# Mutations in a minibinder against orotate phosphoribosyltransferase

The target is orotate phosphoribosyltransferase from Eggerthellales, possibly a single domain of the enzyme.

Target sequence: MERAEVIDILTRMKALPEDVESLDSSAVTFDAYRLLEDPIVTNRIAVEALQQLPRNYKFDVVLAANEESKLLAYAIATSAWARFAYADLESGEGLTNGFRIDKDEKVLMVDTLVDEATSFEDMVDLIASKKAKNAGAVSVVALGEANPLSENFYPLLRF

Starting binder sequence: GSVYDEEALAELEIEDEDDLEMLIALFNKLDENGYGDVARNAVKLMLSLSPELRDVFVMTVRNASKRYGLEEADPKVVAAYFRQMIAQFEALQ

Modelled complex:
């Protein structure tokens, strides 16, 4: 899908504000649950996120670390036939419920919205603690110049 | 001889050598075990996909092969997998 088509879909769902392209980055909001309540559209967005990746992109596990990103990461893992993992980074427990990241596996991180306050340090540290590999990250929306990774951060939409 | 080789799949433009060898092995497994129609339909589907969506299809086959041992699996299981993938990717077009 083209950028304008994705924006139109998300605006109609009320996930993005009207006339979002006219807003300053600081005024842009993204209500991810308006997308996530529709599994059909969520699955389509997951495929779009995968289609934007470089050719021959490889990963084994899709990782989320917050509740709304869990649903998107699951959709991406489903579409890619990869494994899904979830971490509770606030508790310090790391991977929960027996989810696994094995040595040398390539881990794709997912967040729904990335802004200047977003940090992937705790997920990156977790991946390293399992002697696994950082396979970058995807998001639906990134605001301004936000870039929580030095390489391989692929937002579907940037405002 | 085997029906599928690098030349038979050249139009798919699979750049990763390991991915290409994997597809060759799986498609020949299907063809040699009575599931040639599934292999032909999979190739036909892949040719019909945009390059970006074809890359996602290859990604799914690679991940499934790694997780479920498709190259060593019963041909019936491999056929069921490809039938499912064909249906899913047809729905995305």
């Amino acid at each position: 899908m083209e950028r304008a088509e994705v924006i139109d879909i998300l605006t109609r769902m009320k996930a993005l504000p009207e006339d979002v392209e006219s807003l300053d980055s600081s005024a842009v909001t993204f209500d991810a649950y308006r997308l996530l309540e529709d599994p059909i559209v969520t699955n389509r967005i997951a495929v779009e996120a995968l289609q934007q990746l470089p050719r021959n992109y490889k990963f084994d596990v899709v990782l989320a670390a917050n509740e709304e990103s869990k649903l998107l990461a699951y959709a991406i893992a489903t579409s890619a036939w990869a494994r899904f993992a979830y971490a509770d980074l606030e508790s310090g427990e790391g991977l929960t419920n027996g989810f696994r990241i094995d040595k040398d596996e390539k881990v794709l991180m997912v967040d729904t919205l990335v802004d200047e306050a977003t940090s992937f340090e705790d997920m990156v540290d977790l991946i390293a603690s399992k002697k696994a590999k950082n396979a970058g990250a995807v998001s639906v929306v990134a605001l301004g110049e936000a870039n929580p990774l030095s390489e391989n951060f692929y937002p579907l939409l940037r405002f | 001889g085997s029906v599928y080789d690098e030349e038979a799949l050249a139009e798919l433009e699979i750049e990763d050598e390991d991915d290409l060898e994997m597809l060759i092995a799986l498609f020949n497994k299907l063809d040699e075990n009575g599931y040639g129609d599934v292999a032909r339909n999979a190739v036909k589907l892949m040719l019909s996909l945009s390059p970006e969506l074809r890359d996602v299809f290859v990604m799914t086959v690679r991940n499934a092969s790694k997780r479920y041992g498709l190259e060593e699996a019963d041909p019936k299981v491999v056929a069921a997998y490809f039938r499912q993938m064909i249906a899913q990717f047809e729905a995305l077009q």

All structures and effects described here are computed predictions, and none comes from experiment.

## Trial 1: Val56Ala and Tyr68Thr

In this binder, Val56Ala and Tyr68Thr together greatly reduce predicted binding. Both positions lie in the binder's fourth helix, where Val56 packs against target Leu50 and Gln51, and Tyr68 against target Trp81. The variant cannot be placed on the target with confidence, so its contacts are unknown. Each mutation shrinks a side chain, and the lost nonpolar surface is a plausible cause, although the two effects cannot be separated. The starting design remains the incumbent.

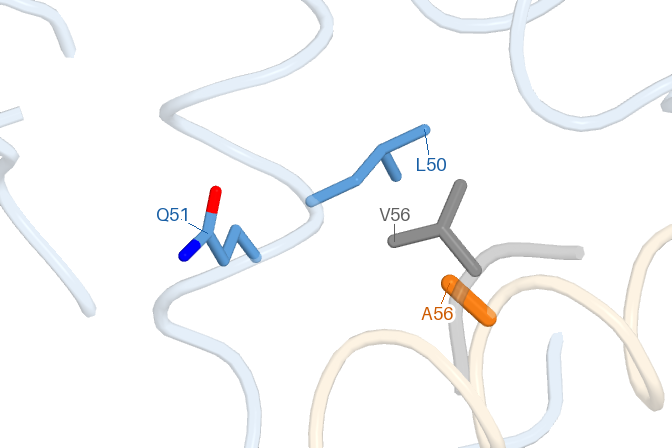
Val56Ala is shown with target Leu50 and Gln51; in the close-ups, the old side chain is gray, the new one orange and the target's residues blue. Each close-up shows one of several predicted models, with close polar atoms joined by dashes; some don't hold up in repeat predictions, and the text doesn't count them.

## Trial 2: Arg67Lys and Leu92Tyr

The predicted effect of Arg67Lys with Leu92Tyr on binding, judged against the incumbent, is a reduction. Binder Arg67, in helix 4, hydrogen-bonds to the backbone of target Ala82 and lies against target Arg83, whereas lysine only grazes Ala82. In helix 5, tyrosine at position 92 rests on target Val47 just as leucine does. The contact changes point toward position 67, where lysine keeps the charge but lacks the reach and flat hydrogen-bonding group of arginine, but a cost from the bulkier tyrosine is not excluded. Neither mutation is kept.

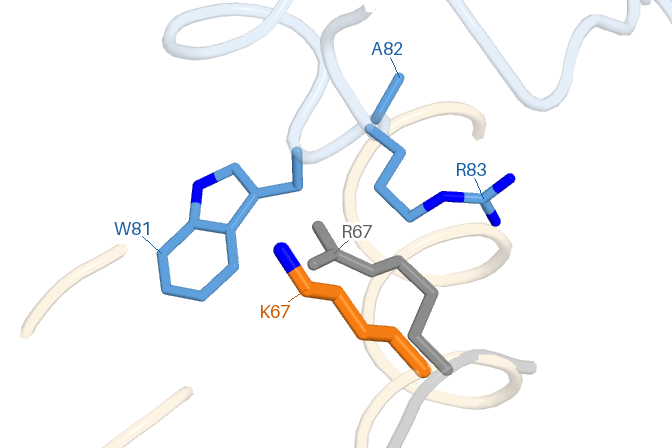
Arg67Lys is shown with target Trp81, Ala82 and Arg83.

## Trial 3: Gln88Val

In this model, Gln88Val appears to leave the binder worse at binding the target. Gln88, in binder helix 5, makes only glancing contact with target Trp81, and valine has no lasting contact with the target at all. So small a change does not fully explain the result, though a short, branched side chain may be unable to span the gap that glutamine reaches across. Gln88 stays.

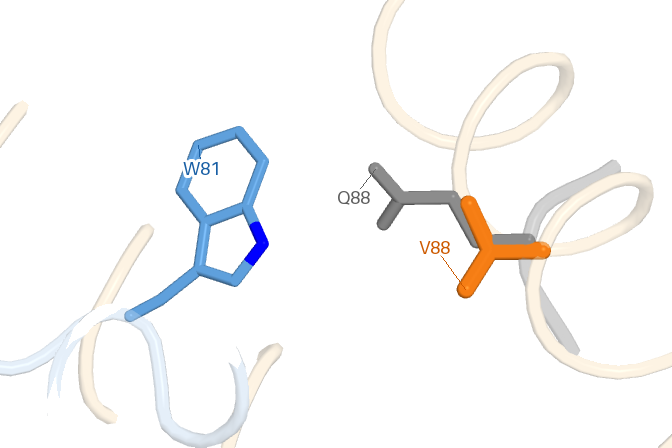
Gln88Val is shown with target Trp81.

## Trial 4: Met85Ile

Met85Ile is predicted to make the binder bind the target better. Both methionine and isoleucine at this position in helix 5 pack against target Trp81, and the new interactions arise nearby. Binder Thr60 and Gln88 now hydrogen-bond to the backbone of target Ser79, and Gln88 also bonds to Trp81. The more compact, less flexible isoleucine may let the binder settle against the tryptophan in a way that brings these polar groups into range. This variant becomes the incumbent.

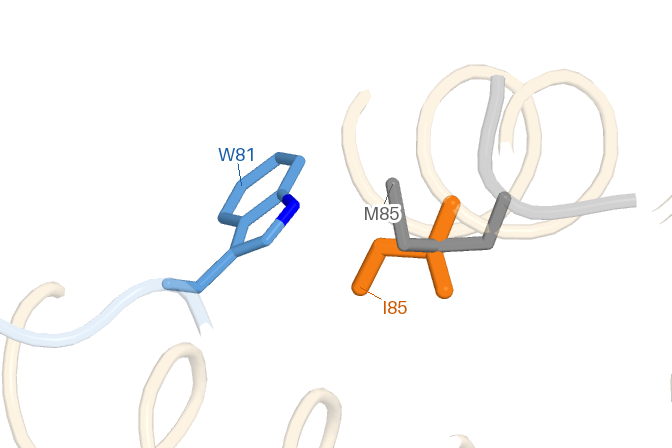
Met85Ile is shown with target Trp81.

## Trial 5: Asn63Met

Once Asn63Met is in the sequence, affinity is expected to be much lower. Asn63, in binder helix 4, hydrogen-bonds to the backbone of target Ala80 while packing against target Trp81. Methionine touches target Asp60, Trp81 and Ala82, but it cannot donate that hydrogen bond. Binder Arg62 also ends up close to the like charge of target Lys58. The likely reading is that a longer, nonpolar side chain fits poorly here and that its extra packing does not repay the lost backbone bond. The mutation is dropped.

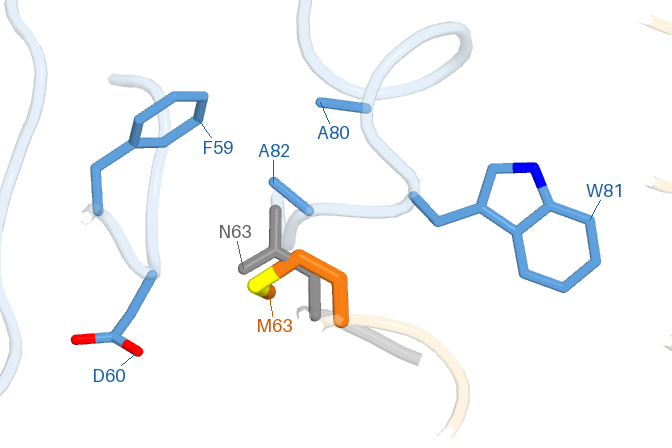
Asn63Met is shown with target Phe59, Asp60, Ala80, Trp81 and Ala82.

## Trial 6: Glu13Asp and Leu92Ile

With Glu13Asp and Leu92Ile in place, modelled binding is about the same as for the incumbent. Binder residue 13, in a loop, keeps its backbone hydrogen bond to target Arg55, and aspartate adds a salt bridge to the same arginine. Isoleucine at position 92 preserves the packing against target Val47. The added salt bridge brings no net benefit in this pair, perhaps because charges on a loop can be satisfied about as well by water. The incumbent is unchanged.

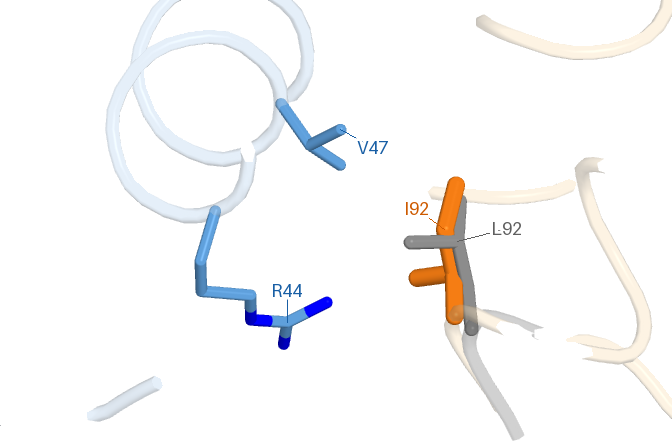
Leu92Ile is shown with target Arg44 and Val47.

## Trial 7: Tyr81Phe

In this binder, Tyr81Phe reduces predicted binding. The mutation removes only the hydroxyl group from a side chain in helix 5, and the ring packs against target Trp81 with or without it. No hydrogen bond to the target is lost, so the contacts do not account for the decline. The binder retains Tyr81.

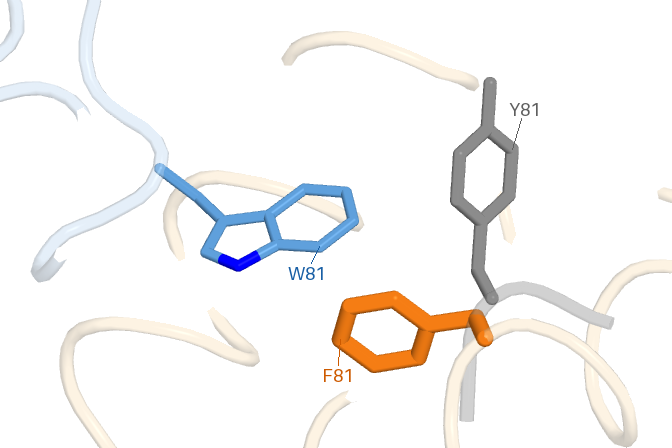
Tyr81Phe in the binder is shown with Trp81 of the target.

## Trial 8: Glu13Gly and Glu52Lys

Judged against the incumbent, the computed effect of Glu13Gly and Glu52Lys on binding is an improvement. Glycine keeps the loop's hydrogen bond to target Arg55, which runs through the binder's backbone and needs no side chain. Lysine at position 52, in helix 4, lies against target Gln51 as glutamate does. The only new feature is that binder Arg62 sits near the like charge of target Lys58, which would hardly help.

The contacts thus leave the gain unexplained. The pair makes an acidic binder less negative, which could ease repulsion from acidic groups on the target, but this is conjecture. Both mutations pass into the new incumbent.

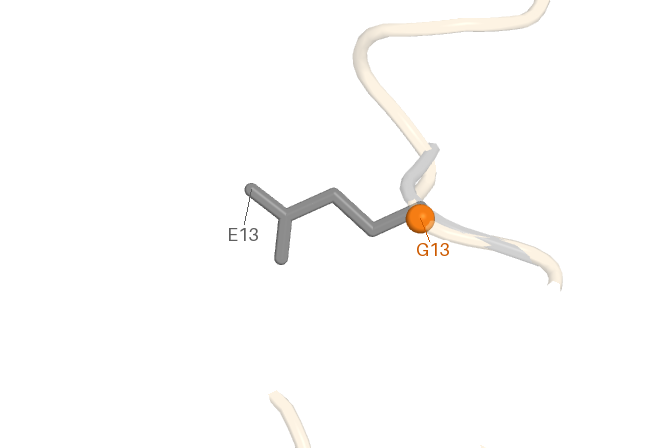
Glu13Gly is shown, with no target residue close enough to be drawn.

## Trial 9: Gln88His

In this model, Gln88His appears to weaken binding to the target. In the incumbent, binder Gln88 hydrogen-bonds to both the backbone of target Ser79 and target Trp81. Histidine bonds to Ser79 and packs against it, but loses the link to Trp81. Together with the valine result, this suggests that the site suits a long, flexible amide, which can donate and accept hydrogen bonds in a geometry that a ring cannot readily copy. Gln88 is retained.

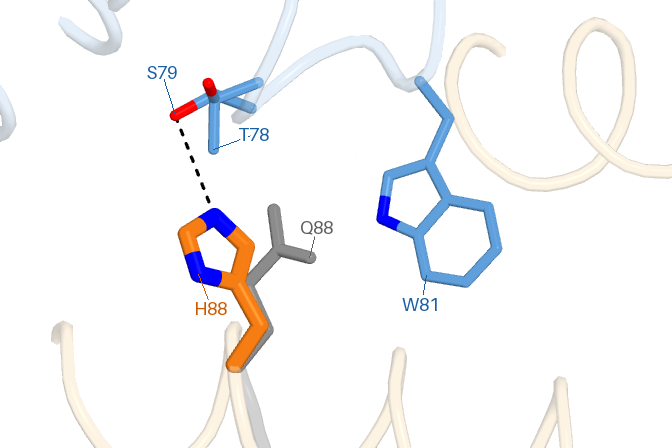
Gln88His is shown with target Thr78, Ser79 and Trp81.

## Trial 10: Arg62Ile

Arg62Ile is predicted to make the binder bind the target far worse. Arg62 extends from binder helix 4 to hydrogen-bond with the backbone of target Tyr57 and pack along target Lys58. Isoleucine makes no steady contact with the target, and binder Arg67 also loses a hydrogen bond to the backbone of target Trp81.

Removing the like-charge pairing with Lys58 does not compensate, nor does a new salt bridge between that lysine and binder Asp19. The arginine's hold on the target loop appears to be worth much more than any repulsion it brings. The incumbent stands.

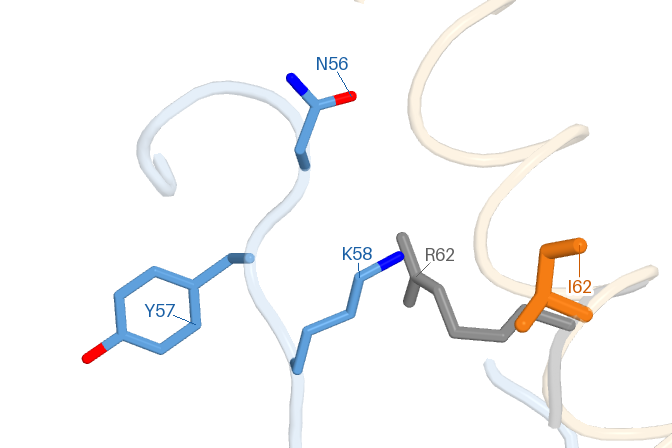
Arg62Ile is shown with target Asn56, Tyr57 and Lys58.

## Trial 11: Thr60Ala and Tyr81Ile

Once Thr60Ala and Tyr81Ile are in the sequence, affinity is expected to be higher. Binder Thr60, in helix 4, hydrogen-bonds to the backbone of target Ser79 and packs against target Ala80 and Trp81. Alanine keeps only the Trp81 contact, while neighboring binder Met59 gains contact with Ala80. Isoleucine at binder position 81 continues to pack against the tryptophan.

Two smaller side chains may allow a closer fit around Trp81 that outweighs the lost hydrogen bond. Since phenylalanine at position 81 fares worse than tyrosine, removal of the hydroxyl is an unlikely explanation by itself. Neither mutation can be credited alone, and both enter the new incumbent.

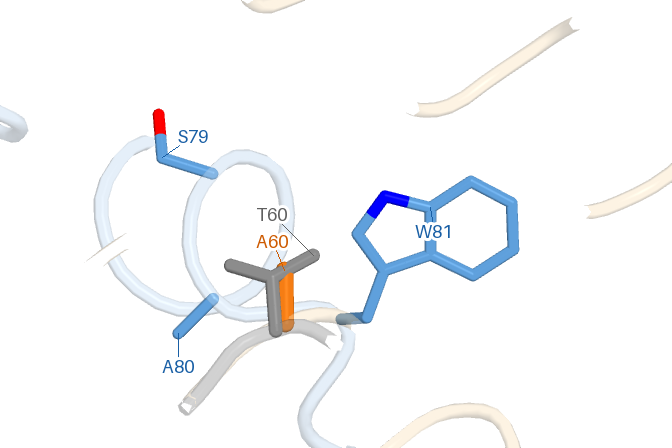
Thr60Ala is shown with target Ser79, Ala80 and Trp81.

## Trial 12: Leu53Glu and Asn63Ser

With Leu53Glu and Asn63Ser in place, modelled binding is weaker than for the incumbent. Binder Leu53, in helix 4, packs against target Gln51. Glutamate gives up this contact and forms a salt bridge with target Arg44, but also approaches the like charge of target Glu48. Serine at position 63, unlike methionine, preserves the hydrogen bond to the backbone of target Ala80, and it still touches Trp81. Binder Arg67, however, no longer packs against target Ala82.

The mixed charges around Glu53 may make it a poor exchange for leucine, and the smaller serine may support its surroundings less well. The trial cannot distinguish these explanations, and both mutations are discarded.

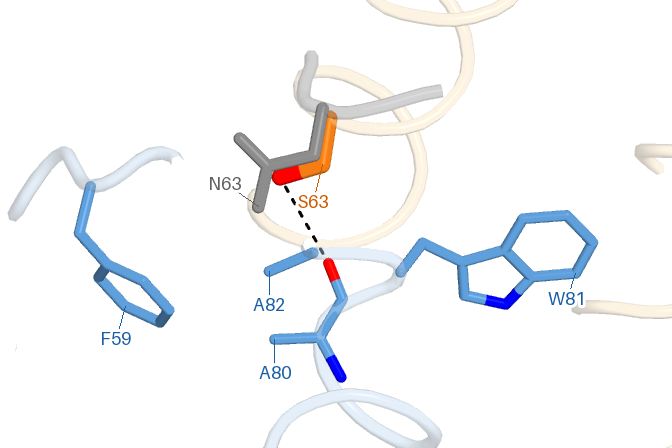
Asn63Ser is shown with target Phe59, Ala80, Trp81 and Ala82.

## Trial 13: Ile85Asn

In this binder, Ile85Asn lowers predicted binding. Asparagine maintains the packing of binder position 85 against target Trp81 and adds a hydrogen bond to it. Meanwhile, contact with target Ala80 passes from binder Met59 to binder Ala60. An amide must shed water to enter this largely nonpolar cluster, and the new bond probably does not cover that cost. Isoleucine, the most favorable of the three residues seen here, stays.

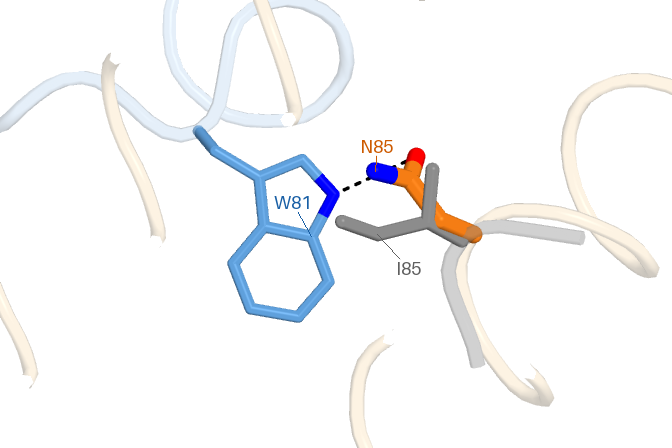
Ile85Asn is shown with target Trp81.

## Trial 14: Ser2Gly and Gly13Glu

The predicted effect of Ser2Gly and Gly13Glu on binding, relative to the incumbent, is neutral. Binder position 2, in the N-terminal loop, has no persistent target contact as either serine or glycine. Restoring glutamate at position 13 leaves the backbone hydrogen bond to target Arg55 intact. This hints that the gain in trial 8 owes more to Lys52 than to Gly13, although the accompanying mutation at position 2 prevents a clean comparison. The incumbent keeps Ser2 and Gly13.

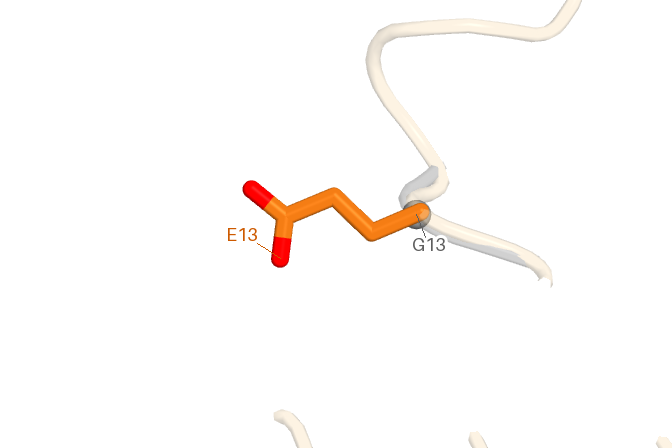
Gly13Glu is shown, with no target residue near enough to be drawn.

## Trial 15: Leu92Glu

In this model, Leu92Glu appears to leave the binder no better or worse at binding the target. In the incumbent, Leu92 packs against target Arg44 and Val47. Glutamate keeps the Val47 contact but neither packs against the arginine nor forms a salt bridge with it. Tolerance of a charge suggests that this position, at the binder's C-terminal end, is fairly exposed and contributes little. Leu92 remains.

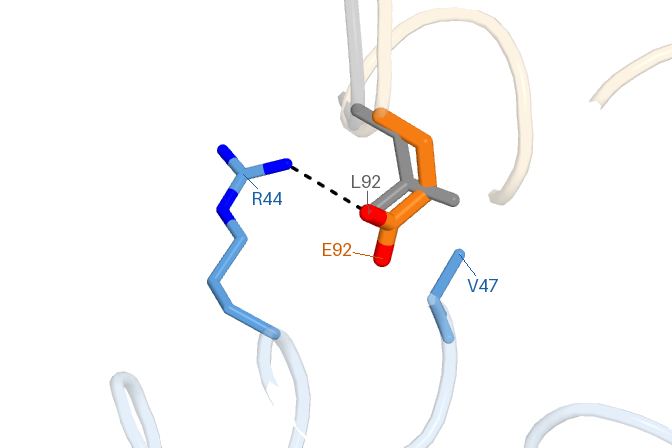
Leu92Glu is shown with target Arg44 and Val47.

## Trial 16: Glu15Gln

Glu15Gln is predicted to make no real difference to how the binder binds the target. Glu15, in a binder loop, forms a salt bridge with target Arg55, whereas the neutral glutamine only brushes Arg55 and Asn56. This bridge seems dispensable, possibly because the incumbent also pairs Arg55 with binder Asp55. The mutation is not adopted.

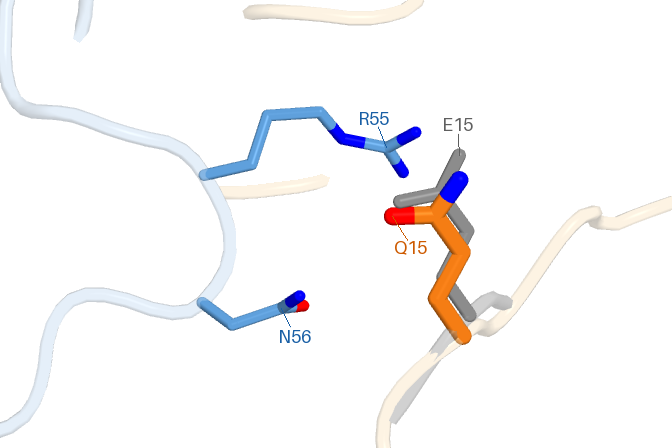
Glu15Gln is shown with target Arg55 and Asn56.

## Trial 17: Glu15Asp

Once Glu15Asp is in the sequence, affinity is expected to be essentially unchanged. The shorter acid keeps the salt bridge to target Arg55 and adds a hydrogen bond to target Asn56. Neither removing nor adding a polar contact at binder position 15 shifts the prediction, as would be expected where water competes for the same groups. Glu15 stays in the incumbent.

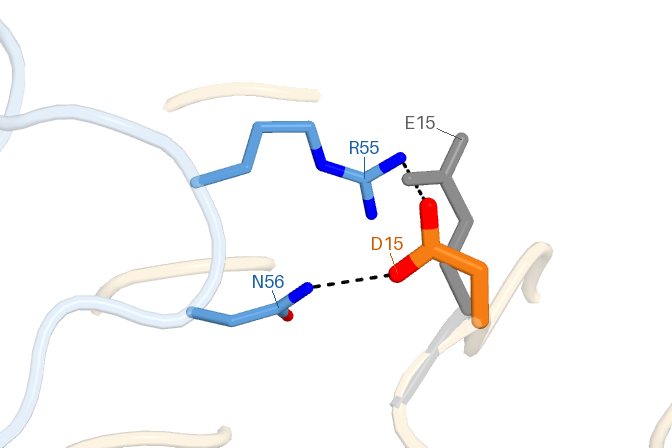
Glu15Asp is shown with target Arg55 and Asn56.

## Trial 18: Lys52Asp and Met59Gly

With Lys52Asp and Met59Gly in place, modelled binding is weaker than for the incumbent. Binder Met59, in helix 4, packs against target Phe59 and Ala80, while glycine scarcely reaches Ala80. Aspartate at position 52 exchanges packing on target Gln51 for a salt bridge with target Arg55. That arginine loses its salt bridges to binder Glu15 and Asp55 and its hydrogen bond to the backbone of binder Gly13, and Asp55 bonds instead to the backbone of target Asn56.

The new bridge therefore seems to displace existing interactions, while glycine removes hydrophobic packing and may loosen the helix. Either mutation could be responsible, and neither is kept.

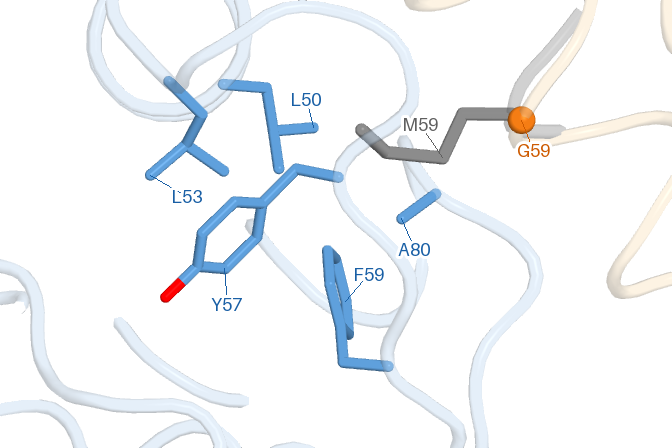
Met59Gly in the binder is shown with target Leu50, Leu53, Tyr57, Phe59 and Ala80.

## The final design

The best design overall is the incumbent from trial 11, which carries Glu13Gly, Glu52Lys, Thr60Ala, Tyr81Ile and Met85Ile. It is predicted to bind far better than the starting design, and its interface is modelled with confidence.

Final binder sequence: GSVYDEEALAELGIEDEDDLEMLIALFNKLDENGYGDVARNAVKLMLSLSPKLRDVFVMAVRNASKRYGLEEADPKVVAAIFRQIIAQFEALQ

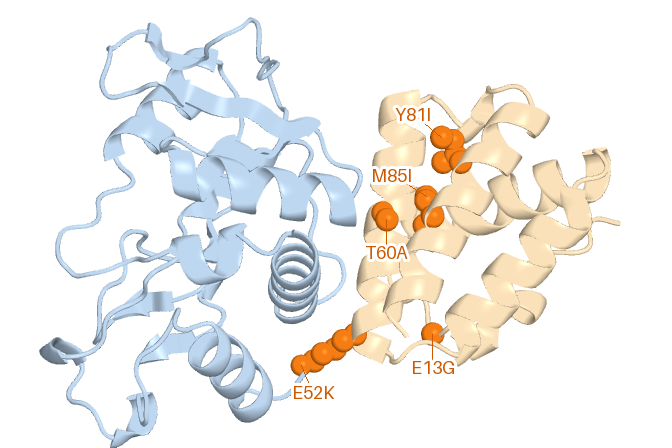
The whole final complex is shown with the target in pale blue, the binder in pale orange and the side chains that differ from the start as orange spheres.

## What the predictions favor against this target

The predictions favor a close, largely nonpolar enclosure of target Trp81, formed by binder Ala60, Ala64, Tyr68, Ile81 and Ile85 together with Asn63 and Gln84. Isoleucine is preferred at position 85, while Ala60 and Ile81 are supported only as a pair. Binder Leu53, Val56 and Met59 extend the packing over target Leu50, Gln51, Phe59 and Ala80. Their value, like that of Tyr68, is inferred from paired mutations.

Around this core, the predictions favor polar side chains that reach the target's backbone: binder Arg62 to Tyr57, Asn63 to Ala80, Gln88 to Ser79 and, on less direct evidence, Arg67 to Trp81 and Ala82. Nonpolar replacements at positions 62 and 63 are especially costly. Binder positions 13, 15 and 92 are more permissive, and Lys52 is favored in combination with Gly13.

The changes to avoid are those that give up these backbone bonds, strip away the packing at positions 56, 59 and 68, or put a polar amide at position 85. Extra salt bridges to target Arg44 or Arg55 bring no predicted gain in the variants that form them.